# Mutations in a helical minibinder against CutA

The starting design is an 84-residue helical minibinder modelled against the bacterial divalent-cation tolerance protein CutA. Every structure and binding outcome here is computed, and none is measured.

Target sequence: MKRQGSGGTRTGQRRRAIVVLVTAASERQADRIGRALVKSELAACVNILPGARSIFRWEGKLSQEREVLLIVKSRADLFGRLAAEVKRLHSYQVPEVIAVPISHGTADYLAWIQKTTHK

Starting binder sequence: DIFEEIGDSHLSEEERQRSQKALGELDKAMDEAEREIREAEGAGDEEALREAQRRLEEAERLYRRKSREVMRLIKERAREAAQQ

The predicted pose of the binder on its target:
């Protein structure tokens, strides 16, 4: 019996590759988080991009901070554990951890994400 | 790593957040000082290099001091948990 639907099988949807965006206060924090995620197999890869300028309103004031962006490649079914690990290691009380599905990717790369992350 | 120790500790949520925030601010100060060192080296600016190195050393000292304070707190809370 086929288990696939328009978005794939239930297992396929849960294991869908995602990109998670995480913002860290510093390169040191980004490195700590990125290494932890890859070592625990919660992420296949983390790109660390320093030099982000974050502009936001906080307590009625326009604020700006220099931050570091992490681009994390992982699976949808790992997001909860991934977010918990980021929160455990982050210096912010409410860290930015948001995800989007990977709509398209080369087959070899998407397979690599599946092979490299927690079974 | 002190962040790993905090994450695995018996600290209250408030104690954990306060510790992580304080250490994170020092991480940021060290990060900024290291960037200034790279910029000064690239510019050949010896005065800027010495100033940035001094800032890094100070941030590192403060980080070590805070880490010891936090580790003492972690150990204290672990002893209290073991007695209960």
């Amino acid at each position: 019996m086929k288990r696939q639907g328009s978005g794939g099988t239930r297992t396929g949807q849960r294991r869908r590759a995602i990109v998670v965006l995480v913002t860290a206060a510093s390169e040191r924090q980004a490195d700590r988080i990125g290494r932890a995620l890859v070592k625990s197999e919660l992420a296949a890869c983390v790109n660390i991009l320093p030099g982000a300028r974050s502009i936001f309103r906080w307590e009625g004031k326009l604020s700006q901070e220099r931050e570091v962006l992490l681009i994390v490649k992982s699976r949808a079914d790992l997001f909860g554990r991934l977010a918990a690990e980021v929160k455990r290691l982050h210096s912010y009380q409410v860290p930015e951890v948001i995800a989007v599905p990977i709509s398209h990717g080369t087959a070899d790369y998407l397979a690599w994400i599946q092979k490299t992350t927690h079974k | 790593d002190i962040f790993e120790e905090i994450g695995d500790s018996h600290l209250s949520e408030e104690e954990r957040q306060r510790s992580q925030k304080a250490l994170g601010e020092l991480d940021k100060a060290m990060d900024e000082a290291e960037r200034e060192i790279r910029e000064a080296e690239g510019a050949g600016d010896e005065e800027a290099l010495r100033e940035a190195q001094r800032r890094l050393e100070e941030a590192e000292r403060l980080y070590r001091r805070k880490s010891r304070e936090v580790m003492r707190l972690i150990k204290e809370r672990a002893r209290e948990a073991a007695q209960q």

The binder's first helix rests F3 and E4 against target L89, while binder D1 and D8 pair with target R32 and R88. Its second helix runs from target Q93 and the R88 backbone to target A25 through R28, where it presents several acidic side chains.

Each variant is compared with the reference, the best design up to that point. Mutations always refer to the binder.

## Q20D, K28E and M30E

In the second helix, binder Q20 hydrogen-bonds to the target R88 backbone, K28 does the same at target A25 and R66, and M30 lies against target R28. These mutations, placed in the reference, shift predicted binding sharply for the worse. No reliable pose emerges. Aspartate and glutamate cannot donate hydrogen bonds to backbone carbonyls, which may contribute, but the three effects cannot be separated.

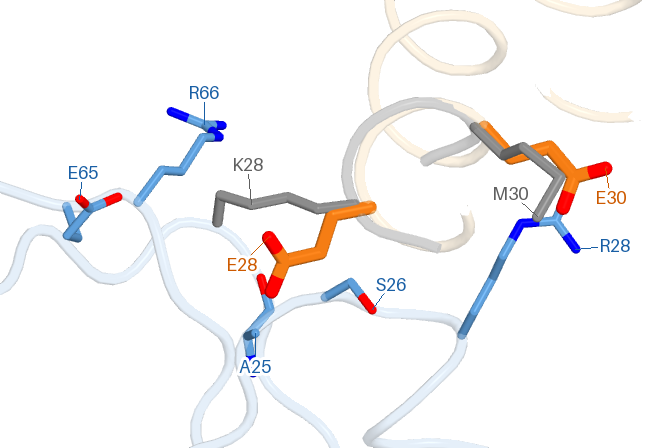
K28E and M30E, laid onto the earlier pose near target A25, R28 and R66, with old side chains gray, new ones orange and target residues blue. Throughout, dashed lines are the polar contacts of just the one model drawn; some don't hold up in repeat predictions, and the text doesn't count them.

## K28E and E34K

Binder K28 bonds to the target backbone, and binder E34 forms a salt bridge with target R28. With both charges reversed, predicted binding comes out weaker than for the reference. The binder's placement is again uncertain. Plausibly, the swap removes a hydrogen-bond donor at one position and faces arginine with a like charge at the other.

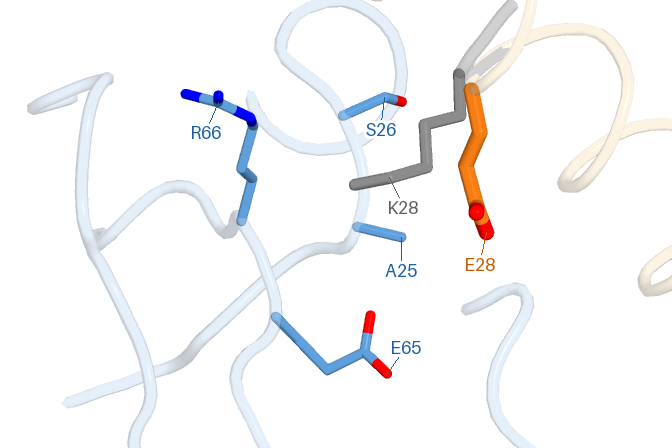
K28E beside target A25, E65 and R66.

## F3W and E4F

In the first helix, binder F3 contacts target R32, L89 and S91, and E4 contacts target L89. In a word, the prediction for this pair is better, and it becomes the reference. W3 keeps the same partners, while F4 reaches target A36, R88 and L89. The rings probably cover more of the nonpolar surface around the leucine, though neither mutation is tested alone.

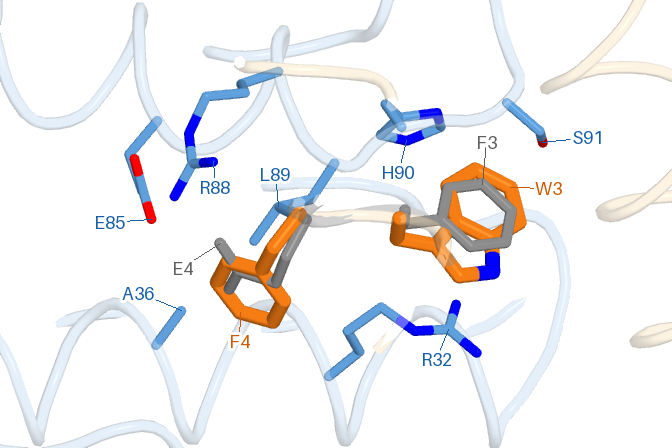
F3W and E4F among target R32, A36, R88, L89 and S91.

## D8E and Y63M

Binder D8 pairs with target R88, and Y63, in the third helix, grazes target R32. Introducing D8E and Y63M moves predicted binding far in the unfavorable direction. The complex has no dependable pose. Glutamate retains the charge and the tyrosine contact is marginal, so the contacts do not explain the loss.

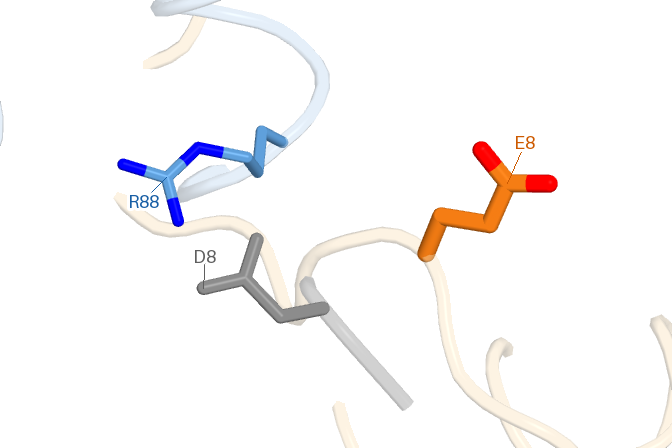
D8E, laid onto the earlier pose, near target R88.

## E34L and L56M

Binder E34 bridges to target R28, which third-helix L56 only brushes. With these mutations, computed binding is weaker than for the reference. Neither new residue holds a target contact, although binder D27 picks up a salt bridge to target R28. Losing an acid beside this arginine may be the cost, but L56M could also contribute.

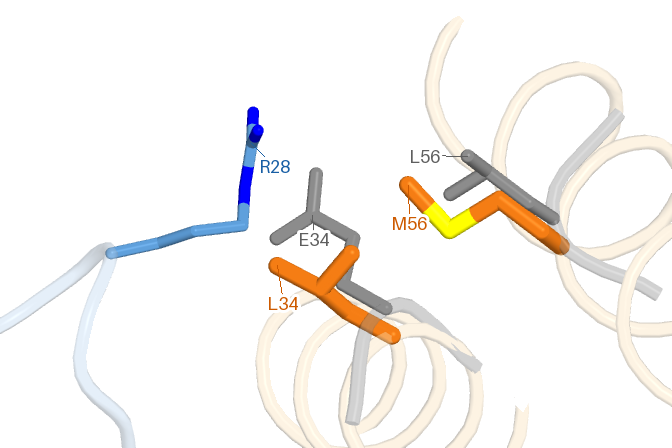
E34L and L56M near target R28.

## D27E

Binder D27 lies against target R28 and forms a salt bridge with target R32. The one-word forecast for D27E is better, and it is carried forward. Glutamate keeps both interactions. Elsewhere, binder F4 gains contact with target R32, and binder K28 pairs with target E65. The extra methylene may let the acid reach its partner while the helices settle more comfortably.

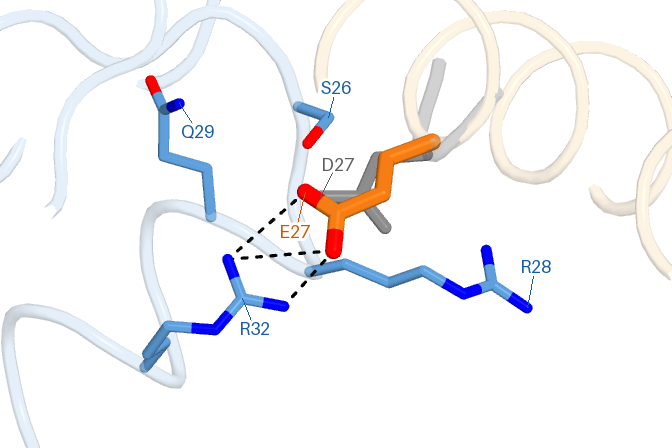
D27E with target R28 and R32.

## F4E and Q20L

Binder F4 packs against target R32, A36, R88 and L89, and Q20 bonds to the target R88 backbone. Placed in the reference, F4E and Q20L shift modelled binding unfavorably. Both new side chains only skim the target, and binder W3 loses contact with target S91. The variant gives up aromatic packing and a hydrogen bond, either of which could account for the decline.

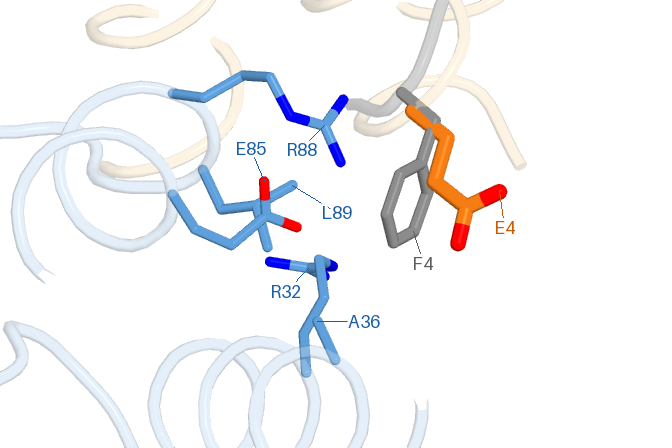
F4E near target R32, A36, R88 and L89.

## Q20I, M30I and R50E

Binder Q20 bonds to the target R88 backbone, M30 rests on target R28, and third-helix R50 has no lasting target contact. With these mutations, predicted binding comes out much weaker. I30 preserves the packing and E50 stays clear, but I20 merely grazes target H90 and S91. Salt bridges from binder D1 to target R32 and binder D31 to target R28 disappear. The missing hydrogen bond may matter, as may two β-branched residues, which suit helices poorly.

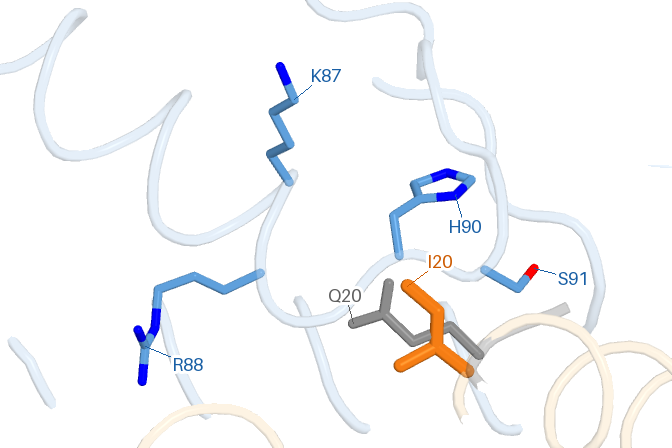
Q20I near target K87, R88, H90 and S91.

## Q20K, G42A and E60K

Binder Q20 bonds to the target R88 backbone, while G42 in the second helix and E60 in the third make no sustained target contact. The computed verdict is better, and all three mutations enter the reference. K20 bonds to the backbone of both target K87 and R88, and A42 and K60 remain off the interface. Lysine's long, positive side chain suits carbonyls at the end of a target helix. Alanine may also steady the binder's helix, so the credit cannot be assigned.

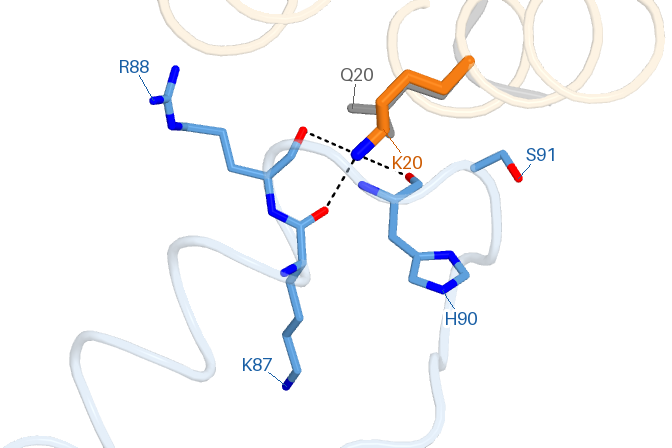
Q20K with target K87 and R88.

## M30E

Binder M30 packs against target R28. M30E, placed in the reference, leaves predicted binding about where it was, and methionine is retained. Binder E30 and E27 now form salt bridges with target R28, and binder Y63 packs against it, but binder D31 and E34 lose their bridges to it. The arginine appears to exchange partners with little net gain.

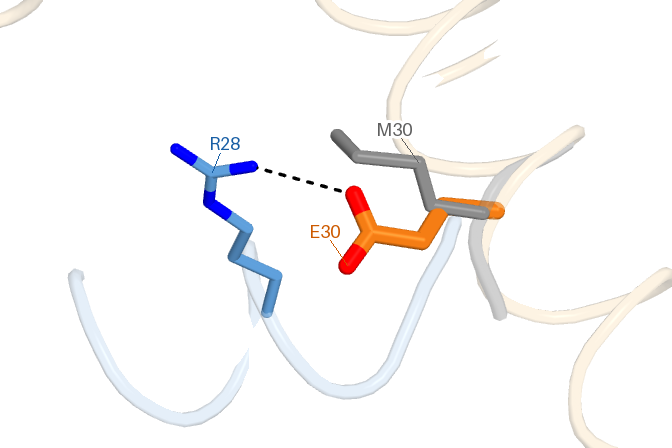
M30E beside target R28.

## D8W

Binder D8 forms a salt bridge with target R88. With D8W, modelled binding is far weaker than for the reference. The tryptophan finds no stable contact, binder W3 comes away from target R32 and L89, and binder D1 loses its bridge to target R32. The bulky ring seems to disturb the seating of the first helix.

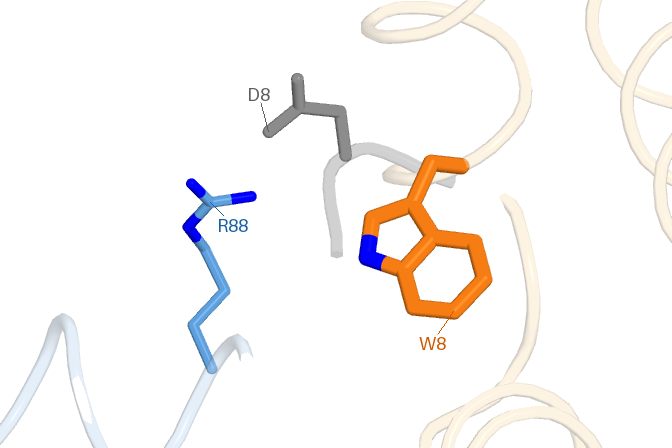
D8W near target R88.

## D8S, K20N and D31A

Binder D8 pairs with target R88, and K20 bonds to the target K87 and R88 backbone. Binder D31 packs against target S26 and E27, bonds to the latter's backbone despite their like charges, and bridges to target R28. The prediction, in brief, is far worse.

S8 and A31 lose hold of the target, while N20 bonds to the target R88 and H90 backbone. Binder D1, W3 and K28 also lose interactions. Removing the well-connected D31 is a plausible cause, though it is not isolated.

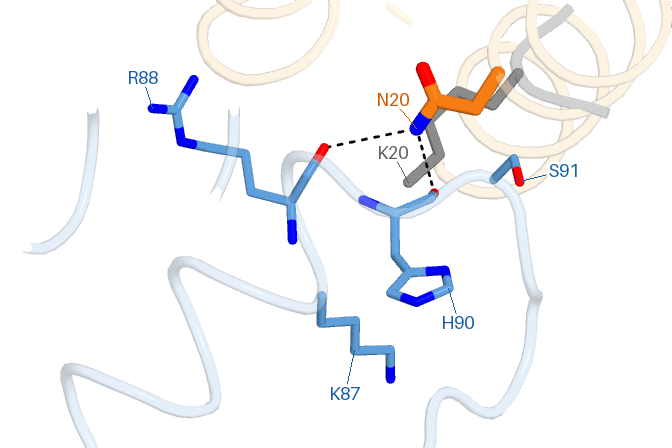
K20N near target K87, R88 and H90.

## K20S

Binder K20 donates hydrogen bonds to the target K87 and R88 backbone. K20S, introduced alone, shifts predicted binding unfavorably. Serine makes only glancing contact with target H90 and S91. It is probably too short to reach the carbonyls that lysine engages.

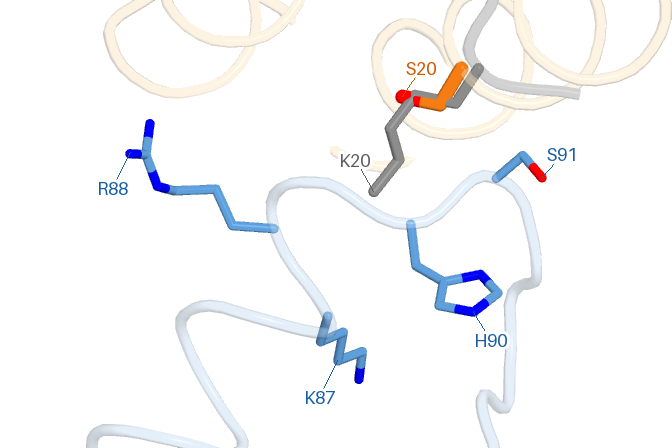
K20S near target K87, R88, H90 and S91.

## G7E, K28Y and D31Y

First-helix G7 of the binder grazes target R88. Binder K28 engages target E65 and the A25 and R66 backbone, and binder D31 engages target S26 through R28. With these mutations, computed binding comes out much weaker.

E7 packs against target R88, and Y28 hydrogen-bonds to target E65. Y31 contacts target S26, E27 and V68 and bonds to the target G51 backbone, while binder Q17 loses its packing on target Q93. The new contacts apparently fail to replace the original salt bridges and backbone bonds.

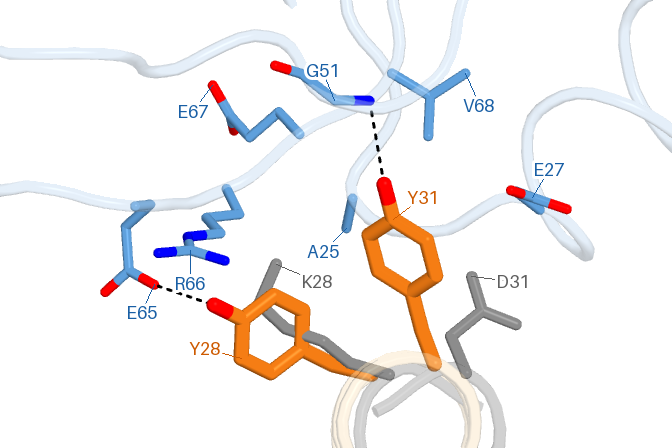
K28Y and D31Y near target A25, E27, G51, E65 and V68.

## D8S

Binder D8 pairs with target R88. In a word, the prediction for D8S alone is neutral, and aspartate stays. Serine makes no persistent contact, so the salt bridge appears dispensable. This suggests that bulk is the difficulty with D8W, and that the D8S, K20N and D31A variant suffers mainly from its other mutations.

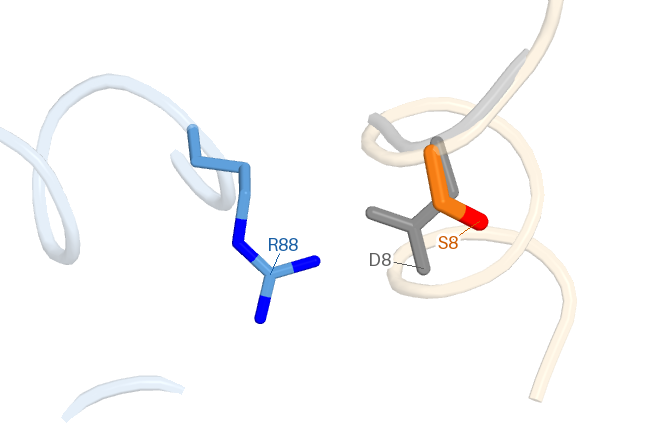
D8S near target R88.

## Q17D

Binder Q17, in the second helix, rests against target Q93. Placing Q17D in the reference leaves expected binding essentially unchanged, and it is not adopted. Aspartate hydrogen-bonds to the same glutamine. At this edge of the interface, one modest contact seems to serve as well as another.

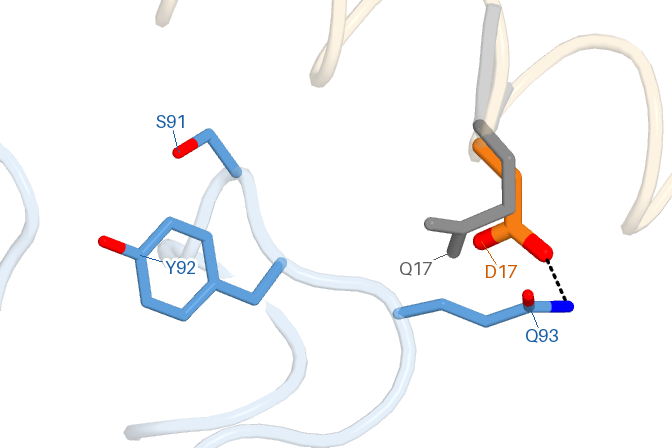
Q17D with target S91, Y92 and Q93.

## F4Y and K28I

Binder F4 packs against target A36, R88 and L89, and K28 engages target E65 and the A25 and R66 backbone. With F4Y and K28I, predicted binding is weaker than for the reference. Y4 keeps target R88 and L89 but trades A36 for packing and a hydrogen bond at E85. I28 only packs against target A25, and binder D1 loses its salt bridge. Loss of lysine's polar contacts is a likely cause, though tyrosine may share responsibility.

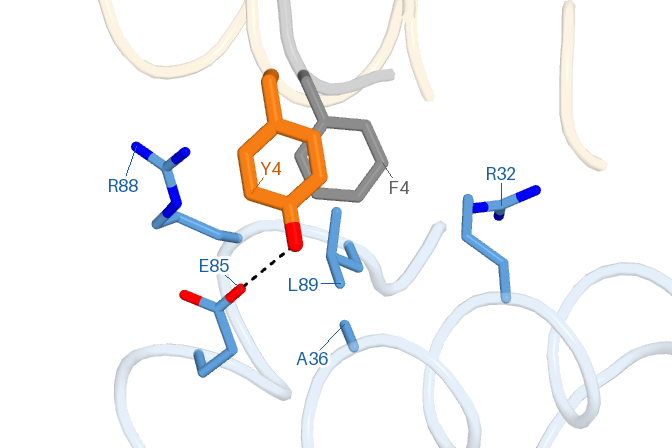
F4Y among target A36, E85, R88 and L89.

## D31E, E34P and R35K

Binder D31 engages target S26 through R28, E34 bridges to target R28, and R35 lies against the like-charged target R66. The short verdict from the prediction is far worse. No trustworthy pose is obtained. Proline lacks a backbone amide hydrogen and may distort the second helix, but the two conservative mutations cannot be cleared.

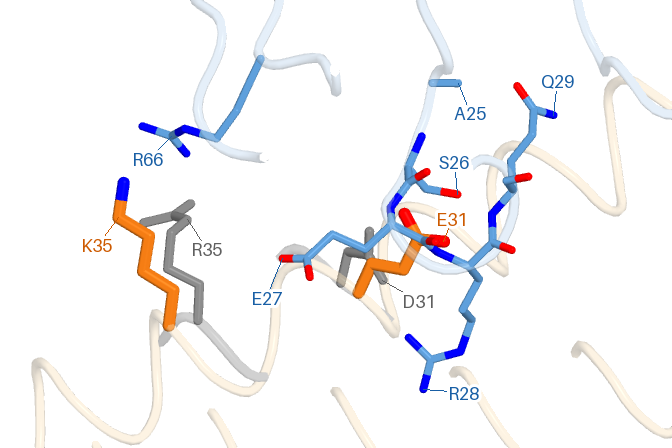
D31E and R35K, laid onto the earlier pose, near target S26, E27, R28 and R66.

## E27L

Binder E27 packs against target R28 and pairs with target R32. E27L, placed in the reference, shifts predicted binding strongly for the worse. Leucine retains the packing and binder W3 gains contact with target Q29, but the salt bridge is gone. Since aspartate and glutamate both make that bridge, negative charge appears to be the main requirement here.

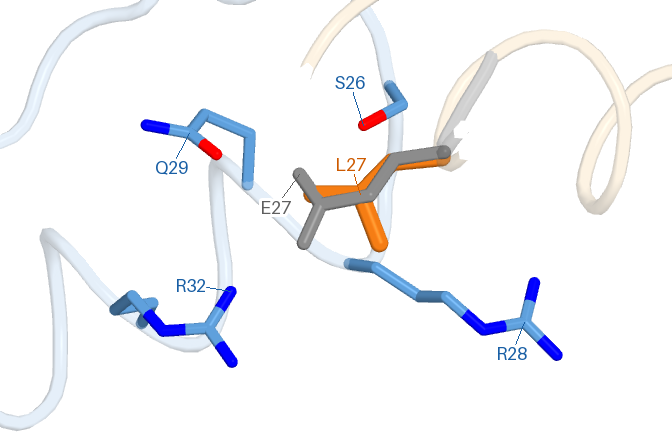
E27L with target R28, Q29 and R32.

## The final design

The best design carries F3W, E4F, Q20K, D27E, G42A and E60K. Its predicted binding is far better than that of the starting design, and its interface is modelled with confidence.

Final binder sequence: DIWFEIGDSHLSEEERQRSKKALGELEKAMDEAEREIREAEAAGDEEALREAQRRLEEAKRLYRRKSREVMRLIKERAREAAQQ

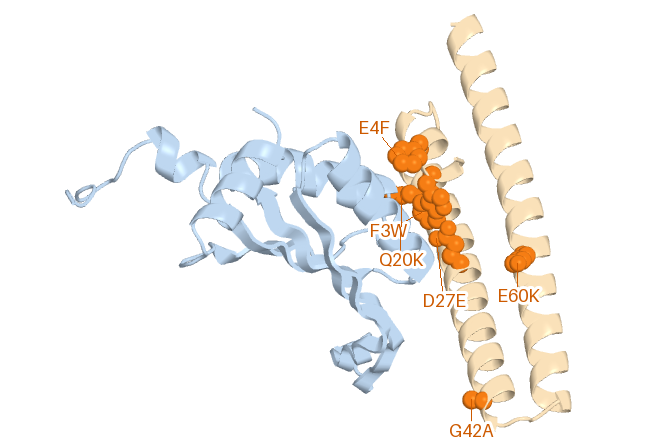
The final complex, with the target pale blue, the binder pale orange and side chains that differ from the start as orange spheres.

## What the predictions favor against CutA

The predictions favor aromatic side chains at binder positions 3 and 4, covering target L89 and its neighbors. They favor an acid at binder position 27, with glutamate ahead of aspartate, to pair with target R32. At binder position 20 they favor a long hydrogen-bond donor, such as lysine, that reaches the target K87 and R88 backbone.

Binder K28, facing target A25, E65 and R66, and binder D31 and E34, around target R28, also appear worth keeping, although each is changed only alongside other mutations. There is more latitude at binder positions 8, 17 and 30, which tolerate serine, aspartate and glutamate, respectively.

The predictions disfavor bulk at binder position 8, a short side chain at 20 and a nonpolar replacement for the acid at 27. Proline within the second helix is also suspect. Added salt bridges or hydrogen bonds offer little predicted benefit when they displace existing interactions.